# Reading the interface of a YbeY minibinder

The target is endoribonuclease YbeY from Halanaerobiales: MINVEFNDQQDEIEISQEMLKLLEEVIITAAELEGYSGGEVSIAFVSNQQIKDLNNDYRDKNEVTDVLSFPIDDEMLGDIIISANRALEQADEYGHSLKRELAYLTVHGMLHLFGYDHHSKEEKKEMRQKEERVLTQLGISRD

The starting minibinder is: MTREERQRAAFRRFAEGLDEALERGDDVRAFVLLNESVEELERPHLRRFARYFLREAAGAKDTPMIARLKRRARKILR

All structures and outcomes here are computed predictions, without experimental confirmation.

## 1. Phe31→Leu

Is any binding benefit predicted from Phe31→Leu, in the binder's helix 2? Yes, a large one, and this variant becomes the incumbent, the best design so far. Phenylalanine lies against target Asp79 and Ile81, while leucine meets Asp79 and Phe70, and binder Val28 now reaches Ile81. The smaller hydrophobic side chain may seat the helix better, although some helix 4 contacts disappear.

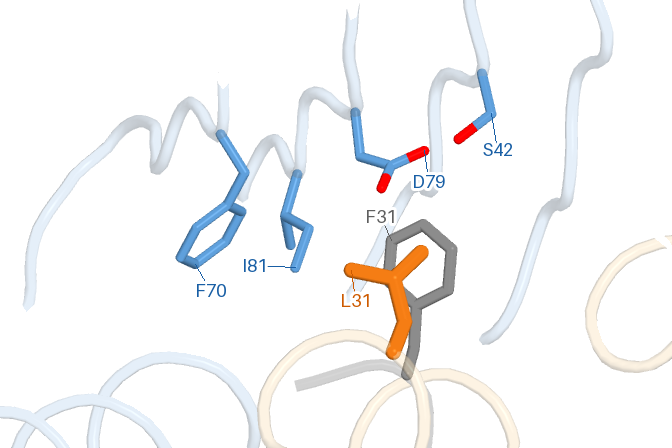
Phe31→Leu beside Phe70, Asp79 and Ile81, with the old side chain gray, the new orange and target residues blue. The close-ups each come from a single predicted structure, whose polar contacts are dashed; the discussion ignores those that don't recur across predictions.

## 2. Leu33→Trp

Which is predicted to bind more tightly, the Leu33→Trp variant or the incumbent? The incumbent. Leucine rests on target Tyr58, whereas tryptophan finds no lasting partner. Its bulk may disturb helix 2, since binder Asn35 and Glu36 also lose polar contacts.

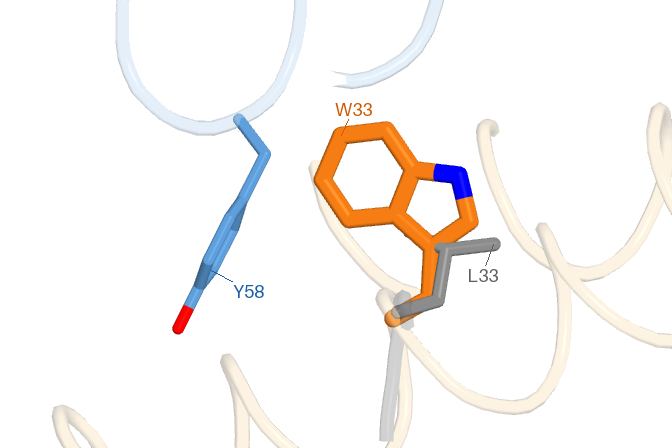
Leu33→Trp beside target Tyr58.

## 3. Val28→Leu

Is modelled binding worse after Val28→Leu, in helix 2? Yes. Both side chains touch target Val46 and Ile81, but leucine trades Gln9 for Leu54, which binder Arg29 stops touching. The longer side chain may crowd its neighbor.

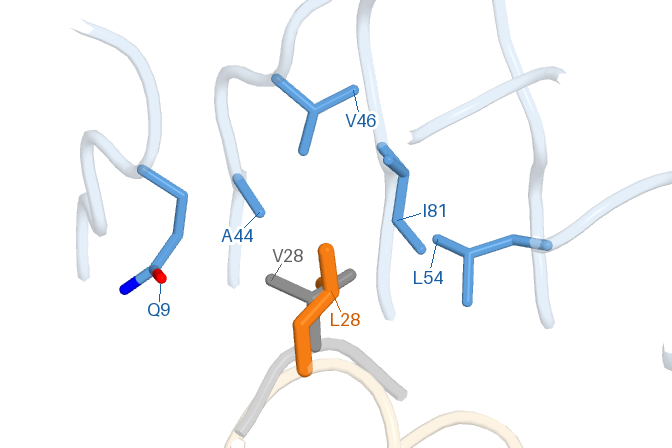
Val28→Leu among target Gln9, Val46, Leu54 and Ile81.

## 4. Arg68→Ser

Does Arg68→Ser enhance, reduce or preserve predicted affinity? It reduces it sharply. From helix 4, arginine forms salt bridges with target Glu40 and Asp79 and a hydrogen bond to the Gly78 backbone. The variant cannot be placed reliably, plausibly because short, neutral serine cannot replace that network.

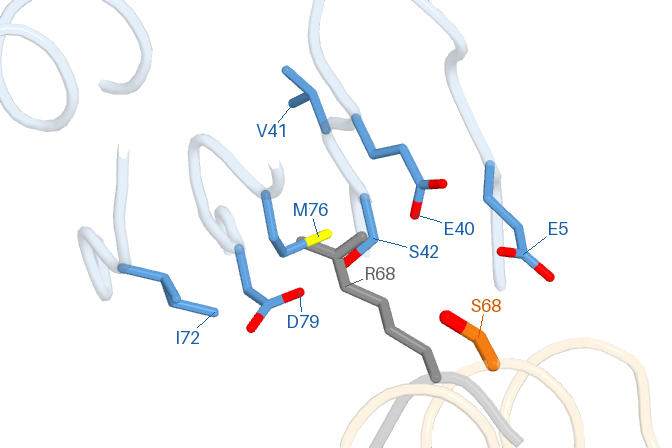
Arg68→Ser near target Glu40, Ser42, Met76 and Asp79.

## 5. Asn35→Asp

Is the Asn35→Asp variant worth synthesizing for tighter binding? No, it is expected to bind far worse. This helix 2 position still touches target Phe70, but a hydrogen bond to Asp79 gives way to two neighboring negative charges, which probably repel.

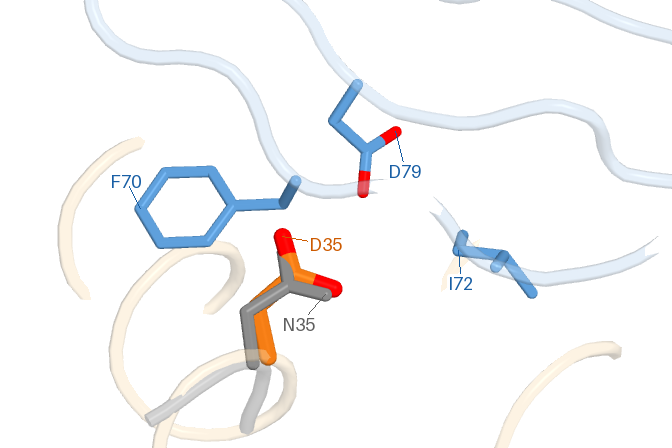
Asn35→Asp beside target Phe70 and Asp79.

## 6. Arg29→Gln and Arg72→Tyr

Is there any benefit from Arg29→Gln with Arg72→Tyr? None; the pair is a predicted liability. On helix 2, glutamine keeps a hydrogen bond to target Tyr58 but loses the Asp57 salt bridge and Leu54 contact. On helix 4, tyrosine preserves packing against target Ile72 and Met76. The lost charge is a suspect, though neither substitution is tested alone.

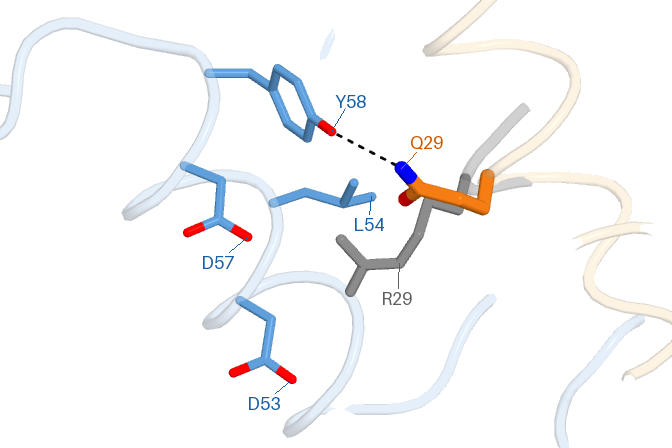
Arg29→Gln near target Leu54, Asp57 and Tyr58.

## 7. Arg71→Ala and Arg72→Lys

Compare the incumbent with a variant carrying Arg71→Ala and Arg72→Lys: which has the tighter modelled binding? The incumbent, by far. Alanine gives up a salt bridge to target Glu40, while lysine still lies against Ile72 and Met76. Polar contacts from helix 2 also vanish, so the penalty may have several sources.

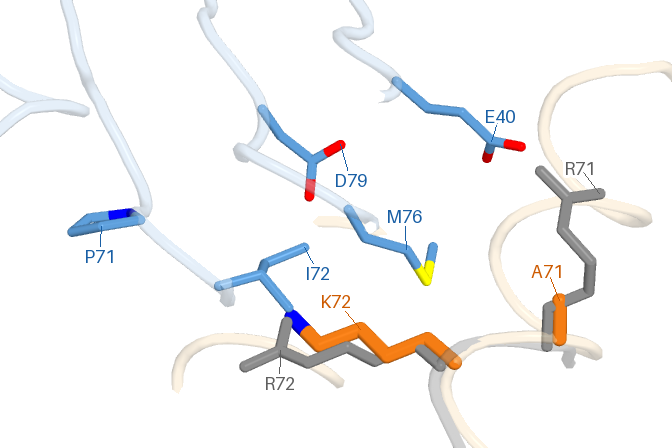
Arg71→Ala and Arg72→Lys near target Glu40, Ile72 and Met76.

## 8. Leu31→Pro

Is the design a worse binder after Leu31→Pro? Yes, much worse in the prediction. Leucine's packing against target Phe70 and Asp79 dwindles to a graze of Asp79. Proline also lacks a backbone amide hydrogen and may distort helix 2.

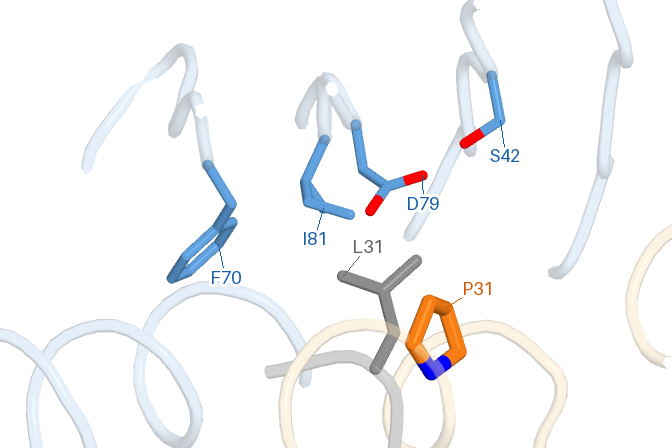
Leu31→Pro beside target Phe70, Asp79 and Ile81.

## 9. Leu31→Lys

Would you class Leu31→Lys as affinity-enhancing, affinity-reducing or neutral? Strongly reducing, as computed. No dependable binding arrangement emerges, so contacts cannot explain the result. Burying a charge in leucine's place may be costly, even near target Asp79.

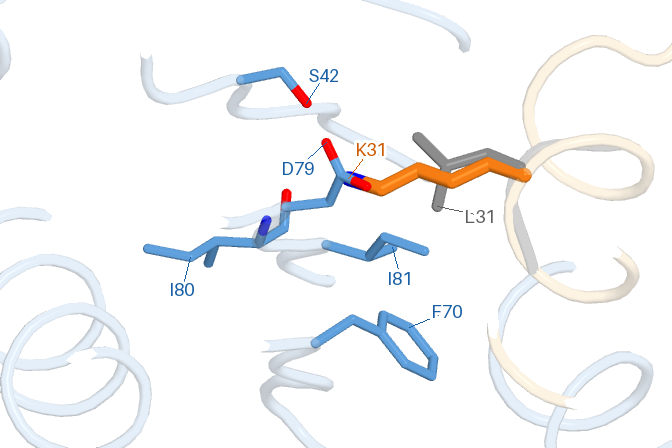
Leu31→Lys, overlaid on the earlier design's pose, near target Phe70, Asp79 and Ile81.

## 10. Glu36→Val

If tighter binding is the goal, is Glu36→Val worth making? Likely so: predicted binding improves, and this variant becomes the incumbent. Glutamate touches target Tyr58 and pairs with Arg59, whereas valine only brushes Tyr58 and Phe70. Binder Glu39, a turn along helix 2, takes over the Arg59 salt bridge, which may let position 36 become nonpolar at little cost.

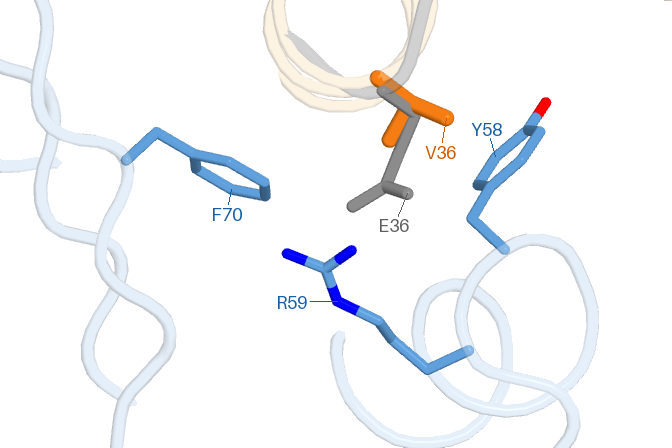
Glu36→Val among target Tyr58, Arg59 and Phe70.

## 11. Arg29→Glu and Val36→Ser

Does binding benefit from Arg29→Glu with Val36→Ser? No, it is predicted to suffer. Serine adds a hydrogen bond to the backbone of target Tyr58, but glutamate replaces the Asp57 salt bridge with like charges side by side. Repulsion plausibly contributes, though the two effects cannot be separated.

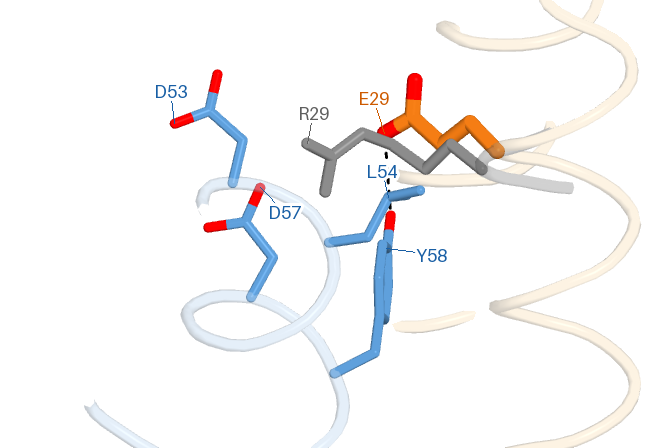
Arg29→Glu near target Leu54, Asp57 and Tyr58.

## 12. Leu31→Met and Asn35→His

Which is expected to bind more tightly, the variant with Leu31→Met and Asn35→His or the incumbent? Neither; they look equivalent, and the incumbent stays. Methionine matches leucine's current contacts with target Asp79 and Ile81. Histidine keeps the Phe70 contact and Asp79 hydrogen bond and also reaches target Ile72, so both roles seem preserved.

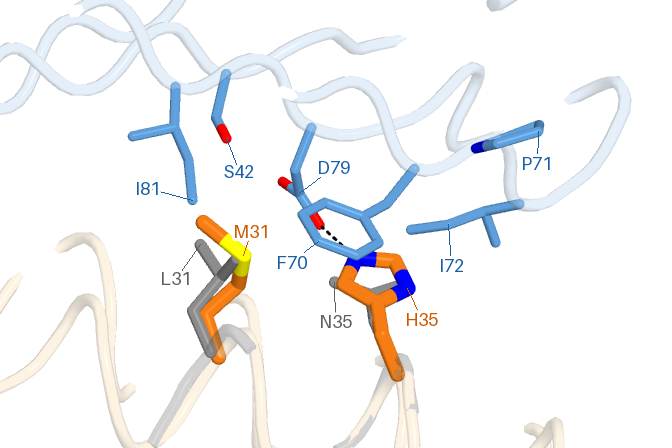
Leu31→Met and Asn35→His near target Phe70, Ile72, Asp79 and Ile81.

## 13. Met65→His and Arg68→Tyr

Is predicted binding worse after Met65→His and Arg68→Tyr, both in helix 4? Yes. Histidine gains a hydrogen bond to target Asn7 but leaves Gln9. Tyrosine hydrogen-bonds to Asp79 but forfeits arginine's salt bridges. That fits a need for positive charge at binder position 68, although histidine may share responsibility.

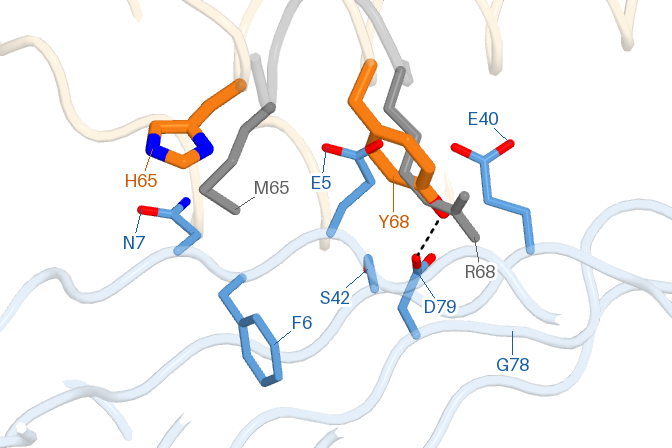
Met65→His and Arg68→Tyr near target Asn7, Glu40 and Asp79.

## 14. Leu31→Gly

Does Leu31→Gly raise, lower or maintain computed affinity? It lowers it. Without a side chain, the packing against target Asp79 and Ile81 disappears, and glycine's flexibility may also loosen the helix.

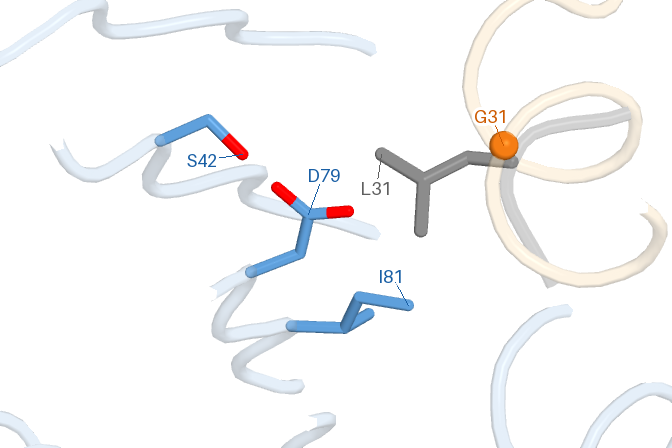
Leu31→Gly beside target Ser42, Asp79 and Ile81.

## 15. Asn35→Trp

Does Asn35→Trp merit synthesis as a route to tighter binding? No, it is predicted to bind worse. Tryptophan still meets target Phe70 but drops the Asp79 hydrogen bond, and binder Glu39 loses its salt bridge. Together with the aspartate and histidine variants, this suggests the hydrogen bond matters.

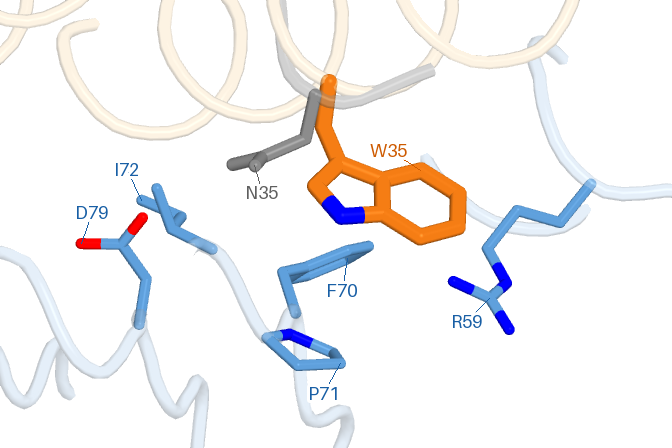
Asn35→Trp near target Arg59, Phe70 and Asp79.

## 16. Leu31→Thr and Glu39→Asp

Is anything gained from Leu31→Thr with Glu39→Asp? Neither benefit nor harm is predicted, so the incumbent stays. Threonine keeps target Asp79 but loses Ile81, and the shorter aspartate no longer pairs with Arg59. The contacts do not explain why these losses are tolerated.

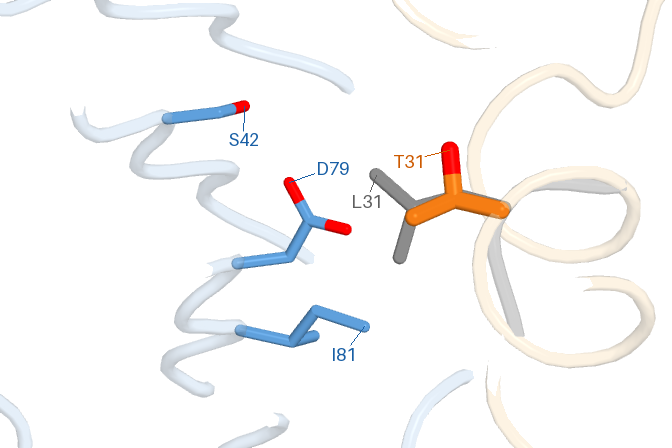
Leu31→Thr beside target Ser42, Asp79 and Ile81.

## 17. Leu33→Ile and Arg72→His

Set the variant with Leu33→Ile and Arg72→His against the incumbent: which has the tighter predicted binding? The variant, which takes over. Isoleucine keeps target Tyr58, and histidine keeps target Ile72 and Met76. Binder Val36 settles against target Phe70 and binder Arg71 against Met76, while binder Arg29 loses its hydrogen bond to Tyr58. Closer packing may explain the gain, but neither substitution can claim it alone.

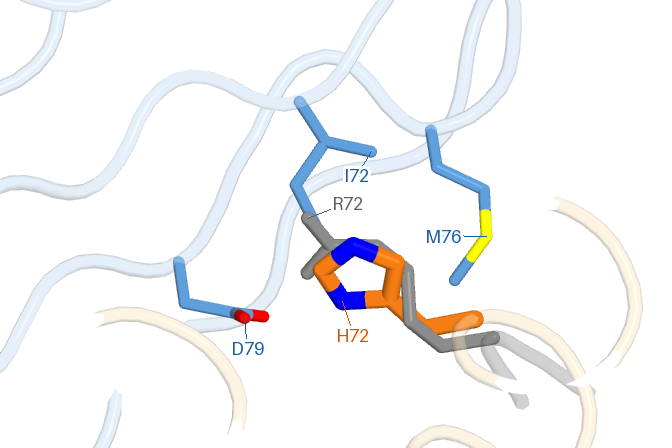
Arg72→His beside target Ile72, Met76 and Asp79.

## What this target wants

The best design overall carries Phe31→Leu, Leu33→Ile, Glu36→Val and Arg72→His, and is predicted to bind far better than the start: MTREERQRAAFRRFAEGLDEALERGDDVRALVILNVSVEELERPHLRRFARYFLREAAGAKDTPMIARLKRHARKILR

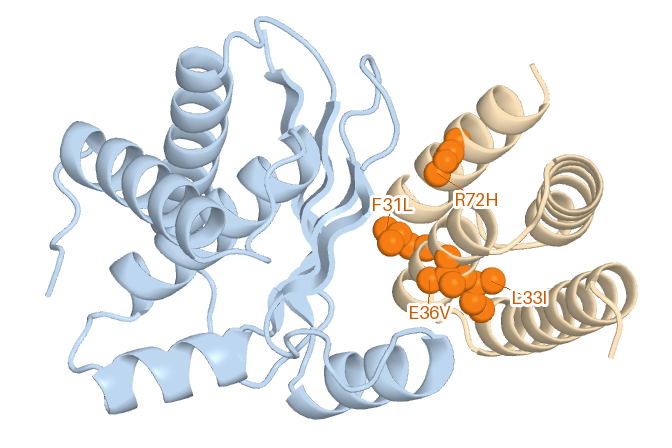
The final complex, with the target pale blue, the binder pale orange and side chains that differ from the start as orange spheres.

Along binder helix 2, the predictions favor modest hydrophobic side chains: Val28, Leu31, Val32, Ile33 and Val36 cover target Val46, Leu54, Tyr58, Phe70 and Ile81. Position 31 accepts methionine or threonine in paired substitutions, while phenylalanine, proline, lysine and glycine all trail leucine. Position 35 appears to need a hydrogen-bond donor that fits against target Asp79.

The predictions also favor positive charge facing the target's acidic residues: binder Arg68 with Glu40 and Asp79, Arg71 with Glu40, and Arg29 with Asp57. Binder Lys75 pairs with target Asp73 and Glu75 but is never varied, and position 72 supplies packing without needing arginine. They disfavor removing the arginines at 29, 68 and 71, placing acids beside target Asp57 or Asp79, enlarging Val28 to leucine, and putting tryptophan at 33 or 35.